The target is a transcriptional regulator from Actinomycetes: MASARQISGPCQAWPEDGAFIREVLDRIGDKWTVLVVSTLSAGVLRYSDLQASIPGISQRMLTQTLKHLERDGLISRTAYAEVPPRVEYELTDLGRSLLEAVSAMADWAATHHREIAGNRAVSERTGVGRGRASAGAARE

The starting binder is an antibody Fv: VH: EVQLLESGGGLVQPGGSLRLSCAASGFTFSEYNMHWVRQAPGKGLEWVSSILLKGTRSYYNYKVKGRFTISRDNSKNTLYLQMNSLRAEDTAVYYCARVDFIYLDIWGQGTMVTVSS VL: DIQMTQSPSSVSASVGDRVTITCRASQGIYKLLAWYQQKPGKAPKLLIYAASRLQSGVPSRFSGSGSGTDFTLTISSLQPEDFATYYCQQNFKQPGTFGQGTRLEIK

In silico complex, binder last:
Amino acid sequence: MASARQISGPCQAWPEDGAFIREVLDRIGDKWTVLVVSTLSAGVLRYSDLQASIPGISQRMLTQTLKHLERDGLISRTAYAEVPPRVEYELTDLGRSLLEAVSAMADWAATHHREIAGNRAVSERTGVGRGRASAGAARE
Amino acid sequence: EVQLLESGGGLVQPGGSLRLSCAASGFTFSEYNMHWVRQAPGKGLEWVSSILLKGTRSYYNYKVKGRFTISRDNSKNTLYLQMNSLRAEDTAVYYCARVDFIYLDIWGQGTMVTVSS
Amino acid sequence: DIQMTQSPSSVSASVGDRVTITCRASQGIYKLLAWYQQKPGKAPKLLIYAASRLQSGVPSRFSGSGSGTDFTLTISSLQPEDFATYYCQQNFKQPGTFGQGTRLEIK
């Protein structure tokens, strides 16, 4: 009986979650995803309600965003048999849990927006030909 | 200053109607979803209705659905609540409130609605 | 609807005391909870959102904690202006339901 021999396999089952987690972060870090989720926090909405409530979103981008959100289980889509058909969207419980993360990001942006704007203004005066742009402004 | 001012409350008989107004100032009204919340005398807070920033979609507490209609006129910076078929249990102070993301960050001072024979 | 239960219904305390008010949700709401303060004859005022985040202009003696179903509002050193009624509200599902309130009174 080989009672003392242990089977060793330190590398045999390390799950590779990093790529999947990065895909999730890429999805939820997209501005259209954040805006769609934020808009749906108000309740059940139709496609036209979403498009009207999100300035600058194209039909193509809204459709893609909704498709990805549904695939990831963050929203549910319900189609009603009417003429013309009525389609409604709603956050799932998982989608609503994302609102906490969205709130944290919005708070950070609201807190720091003046500093960021100031930094951009400095970069725009110096970033293109940095030393030369500053010297050029003084000589102009 | 960011302000919300309700008006239009009063005494009404059961079955009657009232229209509440909420005048907004000091912020871009059309960028915010809005709520109505009520508080019966000596009682807690109860959500009544909400409306999207464009006015394209509205939501209602089941207790008022079919009787109350929320609306807004973004050109006048005004939120409305049309209350029909009023009942004694609708007696309350009615507040309008601004939504910052999902939270009610600014409230008006309220207008009293009394439904009594 | 998600029911929000506050305790105690009222509490008497003195200036300088530490006070804790609790709020329990009938189901998990993550941290999607707000606290409001209401003084007599006045509108509610947002104190805390996302369970623990202090609204702008709210004194740092106020704090919130909790996740899931159990939440607390703590006032570390009561001031005279803190005597009011406090409400929690869940912001996880429509309708965003409120607790029944906790009245904080001067002893």
């Amino acid at each position: 009986m080989a009672s003392a021999r242990q089977i060793s396999g330190p590398c045999q089952a390390w799950p590779e979650d990093g790529a999947f987690i990065r895909e999730v972060l890429d999805r939820i870090g997209d501005k259209w995803t954040v805006l769609v989720v934020s808009t749906l926090s108000a309740g059940v909405l139709r496609y036209s309600d979403l498009q009207a409530s999100i300035p600058g979103i194209s039909q193509r981008m809204l459709t893609q965003t909704l498709k990805h959100l549904e695939r990831d289980g963050l929203i549910s889509r319900t189609a009603y048999a009417e003429v013309p058909p009525r389609v409604e969207y709603e956050l799932t419980d998982l989608g609503r849990s994302l609102l906490e993360a969205v709130s944290a990001m919005a708070d950070w942006a609201a807190t720091h927006h003046r500093e960021i704007a100031g930094n951009r203004a400095v970069s725009e005066r110096t970033g293109v030909g940095r030393g030369r742009a500053s010297a050029g402004a003084a000589r102009e | 200053e960011v302000q919300l001012l309700e008006s239009g409350g009063g005494l009404v008989q059961p079955g009657g109607s009232l229209r509440l107004s909420c005048a907004a100032s000091g912020f871009t009204f059309s960028e915010y979803n809005m709520h109505w919340v009520r508080q019966a005398p000596g009682k807690g807070l109860e959500w009544v209705s909400s409306i999207l920033l464009k006015g394209t979609r509205s939501y209602y507490n089941y207790k008022v659905k079919g009787r109350f209609t929320i609306s807004r006129d973004n050109s006048k910076n005004t939120l409305y609540l049309q209350m029909n078929s009023l009942r004694a249990e609708d007696t309350a102070v009615y507040y309008c409130a601004r939504v910052d993301f999902i939270y009610l960050d600014i409230w008006g001072q309220g207008t009293m609605v009394t439904v009594s024979s | 609807d998600i029911q929000m239960t506050q305790s105690p219904s009222s509490v008497s305390a003195s200036v300088g005391d530490r006070v804790t008010i609790t709020c329990r949700a009938s189901q998990g709401i993550y941290k999607l909870l707000a606290w409001y303060q209401q003084k007599p004859g006045k509108a509610p005022k947002l104190l805390i959102y996302a369970a623990s985040r202090l609204q702008s202009g709210v004194p740092s003696r106020f704090s919130g904690s909790g996740s899931g179903t159990d939440f607390t509002l703590t006032i570390s050193s009561l001031q005279p202006e803190d005597f009011a009624t406090y409400y929690c509200q869940q912001n996880f599902k429509q309708p965003g339901t409120f607790g029944q309130g906790t009245r904080l009174e001067i002893k």

Residues are numbered sequentially along each chain. Every structure and binding outcome here is computed, not measured.

The site is largely helical. Heavy-chain CDR-H2 covers the target's loop around Val44 and Leu45, while CDR-H3 rests against target Ser38, Leu99, Val102 and Ser103. The light chain follows the target helix from Asp93 to Asp107. Each trial starts from the best design so far, and only predicted improvements are kept.

## Trial 1

Does heavy-chain Tyr59→Arg weaken or strengthen the grip?

Prediction: It weakens it. Tyrosine lies across target Ala42, Gly43 and Val44 and hydrogen-bonds to the Val44 backbone. Arginine reaches only Gly43, suggesting that a flat ring suits this loop better.

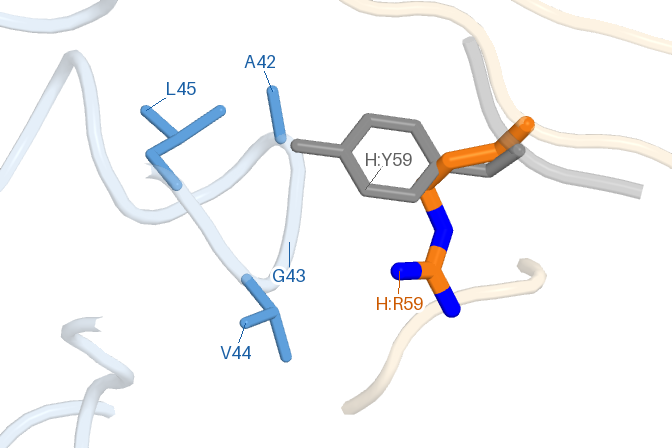
Heavy-chain Tyr59→Arg beside target Ala42 to Leu45, with the old side chain gray, the new one orange and the target blue. In every panel, a dashed line is a polar contact in that particular model; only those that persist from model to model count as bonds in the text.

## Trial 2

Does the variant with heavy-chain Leu52→Asn and light-chain Leu32→Ile lose affinity?

Prediction: Yes, affinity is lost. Asparagine still meets target Leu45, but isoleucine gives up leucine's packing against target Leu99 and Glu100. Its earlier branching may fit poorly, though neither mutation is tested alone.

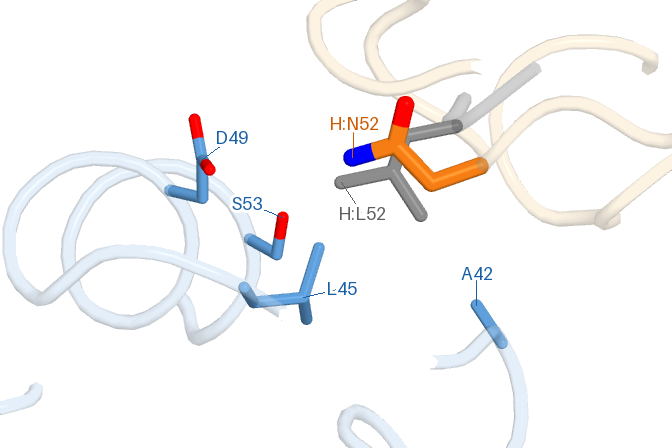
Heavy-chain Leu52→Asn near target Leu45.

## Trial 3

Imagine light-chain Leu32→Ile together with light-chain Phe92→Arg. How does affinity compare?

Prediction: Far lower. Phenylalanine ordinarily rests on target Asp93 and Arg96, where another arginine might be repelled. This variant cannot be placed reliably, so contacts cannot confirm that explanation.

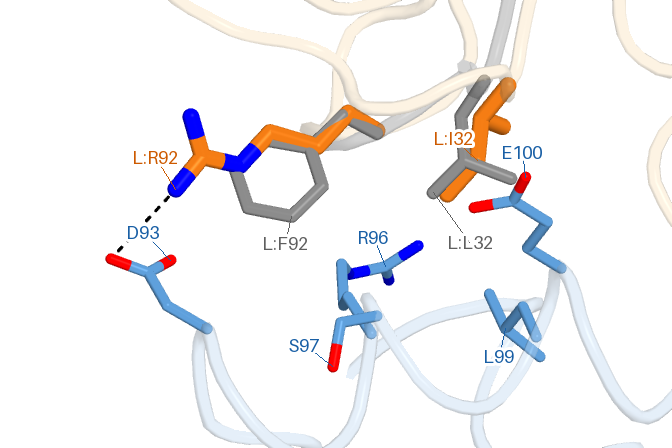
Light-chain Phe92→Arg and Leu32→Ile with target Asp93, Arg96 and Glu100.

## Trial 4

How would you rate heavy-chain Arg57→Asp with Phe101→Leu?

Prediction: Very harmful, most likely. Position 57 loses a salt bridge to target Glu88 and a hydrogen bond to the target's Val44 backbone. Aspartate sits beside target Asp49, probably repelling it. Leucine keeps phenylalanine's contacts except target Leu99.

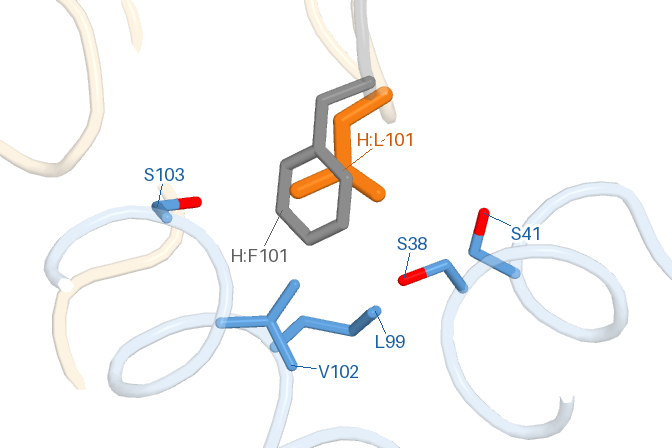
Heavy-chain Phe101→Leu among target Ser38, Leu99 and Val102.

## Trial 5

Where does heavy-chain Leu52→Asp with Lys54→Gln belong: stronger binder, weaker binder or no change?

Prediction: Weaker binder. Aspartate only grazes target Leu45, and heavy-chain Arg57 loses its hydrogen bond. Position 54 remains peripheral. A charge beside hydrophobic Leu45 may be costly.

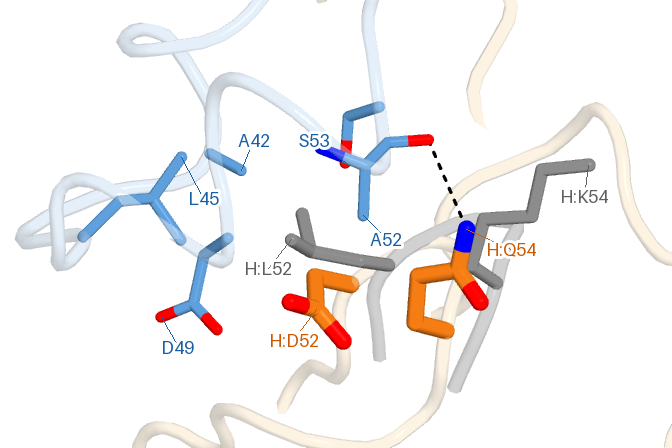
Heavy-chain Leu52→Asp and Lys54→Gln near target Leu45 and Ala52.

## Trial 6

What would you expect light-chain Arg53→His and Phe92→Tyr to do to binding?

Prediction: Probably weaken it. The shorter, mostly neutral histidine loses the salt bridge to target Asp107 and contact with Ala104. Tyrosine holds target Arg96 but leaves Asp93. Either mutation could be responsible.

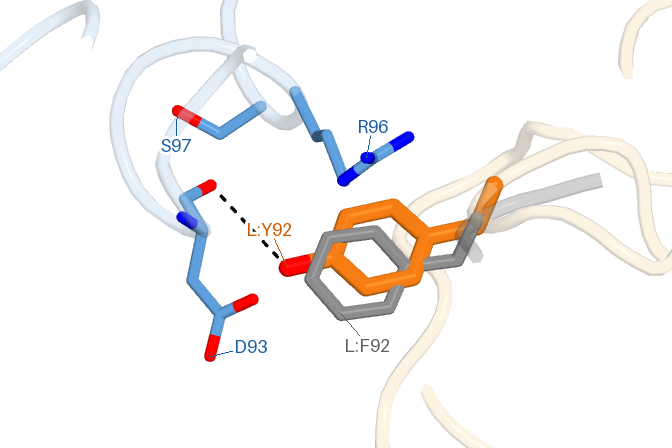
Light-chain Phe92→Tyr beside target Asp93 and Arg96.

## Trial 7

Do heavy-chain Tyr59→Phe and Ile102→Ala tighten or loosen the grip?

Prediction: They loosen it. Phenylalanine still covers the loop but lacks the hydroxyl for bonding to the target's Val44 backbone. Alanine falls short of target Leu99, and heavy-chain Arg57 loses its salt bridge.

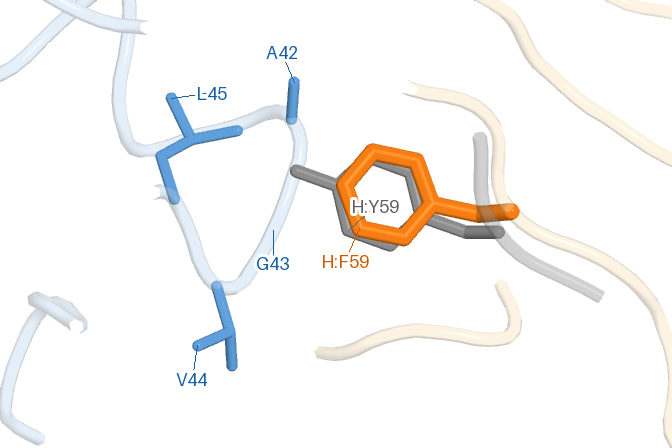
Heavy-chain Tyr59→Phe along target Ala42 to Leu45.

## Trial 8

Do heavy-chain Leu53→Asn and Tyr103→Lys cost affinity?

Prediction: No, affinity rises, and both carry forward. Two nearly idle positions find polar partners: asparagine hydrogen-bonds to target Ser53, and lysine forms a salt bridge with target Asp107. Light-chain Lys31 also pairs with target Glu100. The credit cannot be divided between the mutations.

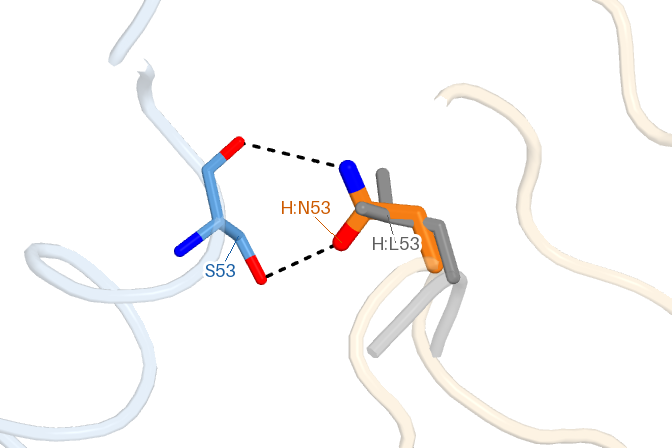
Heavy-chain Leu53→Asn beside target Ser53.

## Trial 9

Suppose we add only heavy-chain Thr56→Asn and Tyr59→Ser. How does affinity compare with the best design so far?

Prediction: Lower. Threonine hydrogen-bonds to target Asp49, while asparagine reaches that residue's backbone plus Ala52 and Ser53. Serine, however, loses all of tyrosine's hold on the loop, which probably outweighs those additions.

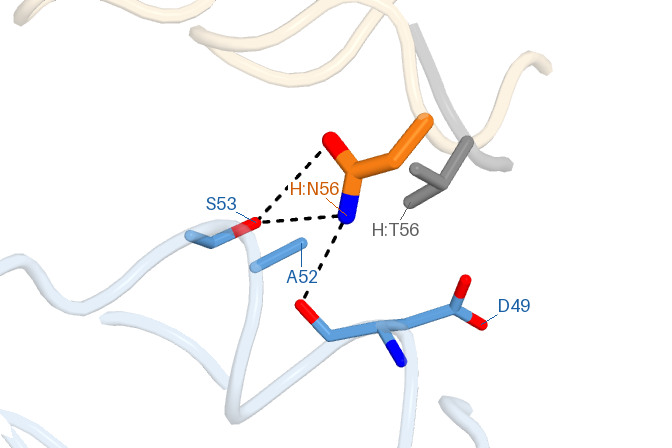
Heavy-chain Thr56→Asn near target Asp49, Ala52 and Ser53.

## Trial 10

How does heavy-chain Phe101→Leu rate on its own?

Prediction: Beneficial, most likely, and it is kept. Leucine retains target Ser38, Val102 and Ser103 while releasing Leu99, and the light-chain Asn91 backbone gains a hydrogen bond to target Arg96. A smaller hydrophobic group may seat better. This implicates heavy-chain Asp57 in trial 4, although the background differs.

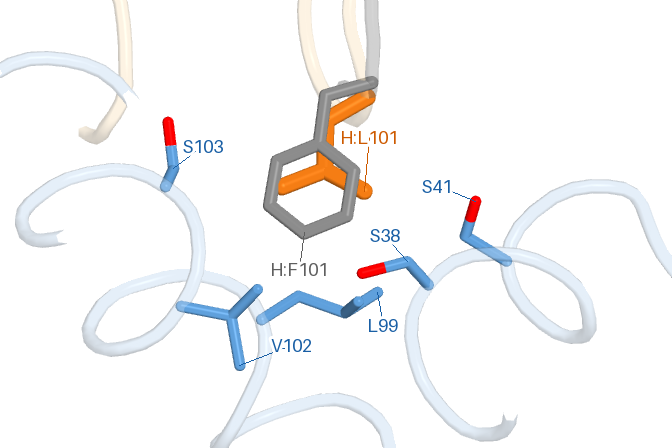
Heavy-chain Phe101→Leu with target Ser38, Leu99, Val102 and Ser103.

## Trial 11

Is heavy-chain Arg57→His with light-chain Leu32→Val stronger, weaker or unchanged?

Prediction: A weaker binder. Arginine now forms salt bridges with target Asp49 and Glu88; histidine replaces them with a hydrogen bond to Asp49. Valine largely loses leucine's packing against target Arg96 and Glu100. Both charge and reach may matter.

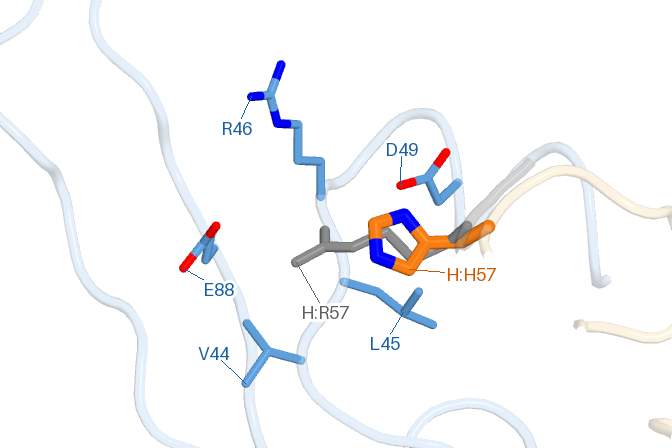
Heavy-chain Arg57→His near target Leu45, Asp49 and Glu88.

## Trial 12

What, if anything, do heavy-chain Arg57→Asn and light-chain Asn91→Ala do to binding?

Prediction: Probably weaken it. The new asparagine hydrogen-bonds to target Asp49 but cannot form arginine's salt bridges, and heavy-chain Asn53 and Thr56 lose their hydrogen bonds. Position 91 also lets go of target Arg96.

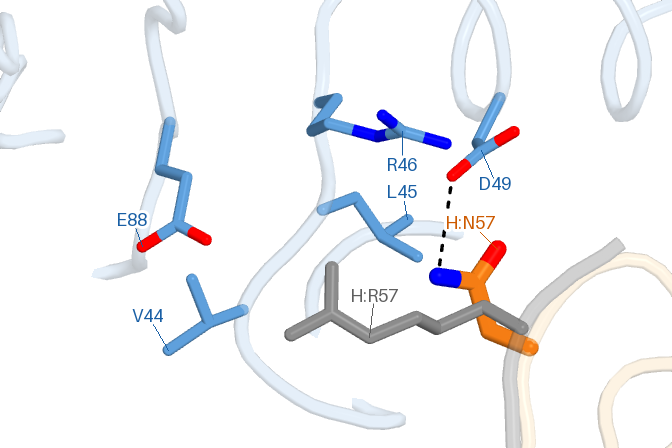
Heavy-chain Arg57→Asn near target Leu45, Asp49 and Glu88.

## Trial 13

Do heavy-chain Leu52→Val and Lys54→Ala weaken or strengthen the grip?

Prediction: They strengthen it, and both stay. Valine eases away from target Leu45, while alanine settles against target Ala52, which lysine only brushes. Smaller side chains may let the loop sit better, but these contacts explain the gain only partly.

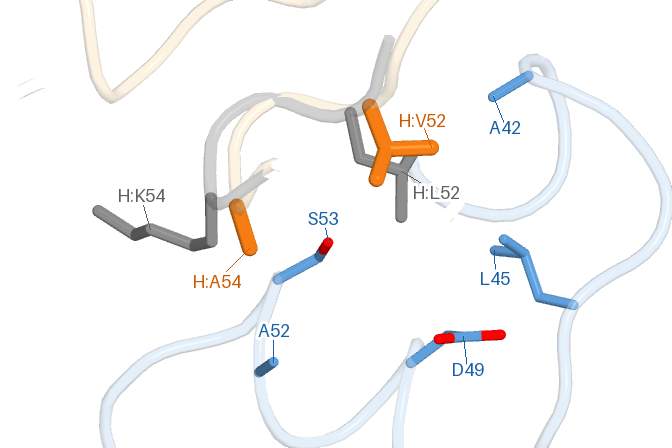
Heavy-chain Leu52→Val and Lys54→Ala near target Leu45 and Ala52.

## Trial 14

Is affinity lost with light-chain Lys31→Asn and Leu32→Arg?

Prediction: Yes, despite new hydrogen bonds from asparagine to target Glu100 and from arginine to the target's Arg96 backbone. Leucine's packing against both residues disappears, and the new polar contacts may not repay the cost of shedding water.

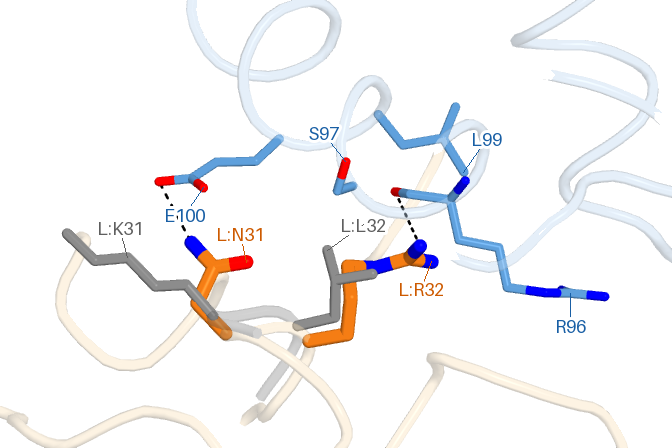
Light-chain Leu32→Arg and Lys31→Asn beside target Arg96 and Glu100.

## Trial 15

Picture the best design so far with light-chain Leu32→Glu and Lys93→Arg. How does its affinity compare?

Prediction: Lower. Arginine preserves the salt bridge to target Asp93, so suspicion falls on glutamate, which loses leucine's snug contact with target Arg96 and Glu100.

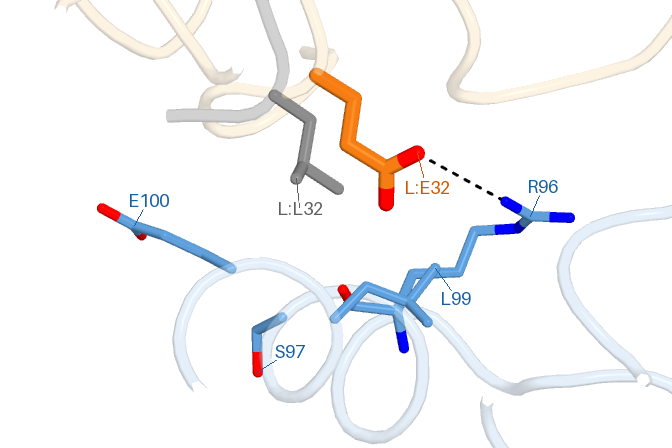
Light-chain Leu32→Glu near target Arg96, Leu99 and Glu100.

## Trial 16

How would you rate heavy-chain Arg57→Lys?

Prediction: Neutral, most likely, so arginine stays. Lysine still lies against target Leu45, losing both the salt bridge to Glu88 and the unfavorable approach to Arg46. These effects may cancel; the bridge itself appears dispensable.

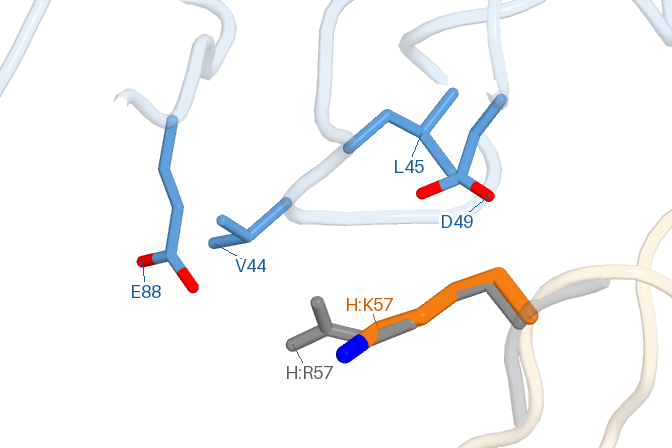
Heavy-chain Arg57→Lys near target Leu45 and Glu88.

## Trial 17

Which bin takes light-chain Asn91→His: stronger, weaker or no change?

Prediction: No change, so asparagine stays. The backbone hydrogen bond to target Arg96 disappears without evident cost, suggesting that heavy-chain position 57 matters more in trial 12.

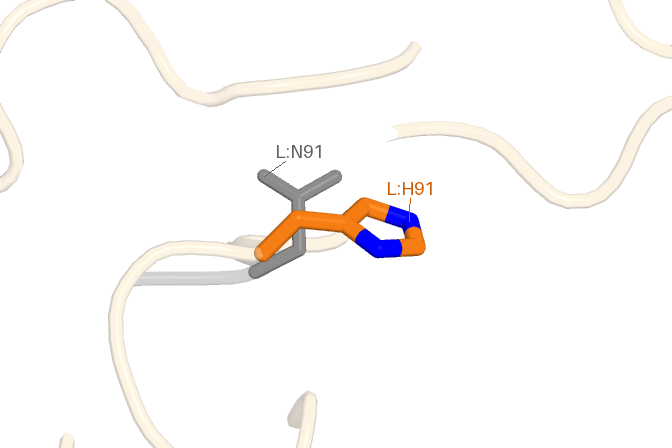
Light-chain Asn91→His, with no target residue close enough to draw.

## What the target wants

The best design overall comes from trial 13 and is predicted to bind far better than the start. It carries heavy-chain Leu52→Val, Leu53→Asn, Lys54→Ala, Phe101→Leu and Tyr103→Lys: VH: EVQLLESGGGLVQPGGSLRLSCAASGFTFSEYNMHWVRQAPGKGLEWVSSIVNAGTRSYYNYKVKGRFTISRDNSKNTLYLQMNSLRAEDTAVYYCARVDLIKLDIWGQGTMVTVSS VL: DIQMTQSPSSVSASVGDRVTITCRASQGIYKLLAWYQQKPGKAPKLLIYAASRLQSGVPSRFSGSGSGTDFTLTISSLQPEDFATYYCQQNFKQPGTFGQGTRLEIK

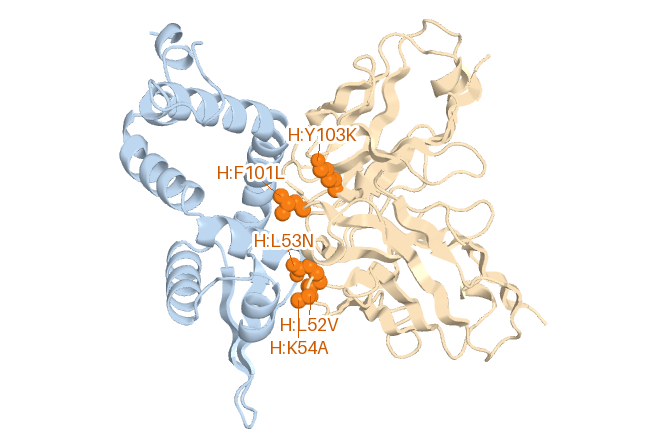
The final complex, with the target pale blue, the binder pale orange and the mutated side chains as orange spheres.

In the heavy chain, the predictions favor tyrosine at 59 against the target's loop and a long, positive side chain at 57 beside target Leu45. They favor hydrophobic Leu101 and Ile102 against the target's helices, with Leu101 the only individually isolated gain. Two heavy-chain pairs also help: compact Val52 with Ala54, and Asn53 with Lys103, which engage target Ser53 and Asp107.

In the light chain, the predictions favor retaining Leu32 and Phe92 around target Arg96, with positive side chains near the target's acidic residues. Every replacement of Leu32 fares worse, though always alongside another mutation.

They disfavor aspartate at heavy-chain 52 or 57, removing the ring at heavy-chain 59, and trading the light chain's hydrophobic packing for charge. Extra hydrogen bonds alone do not ensure stronger predicted binding.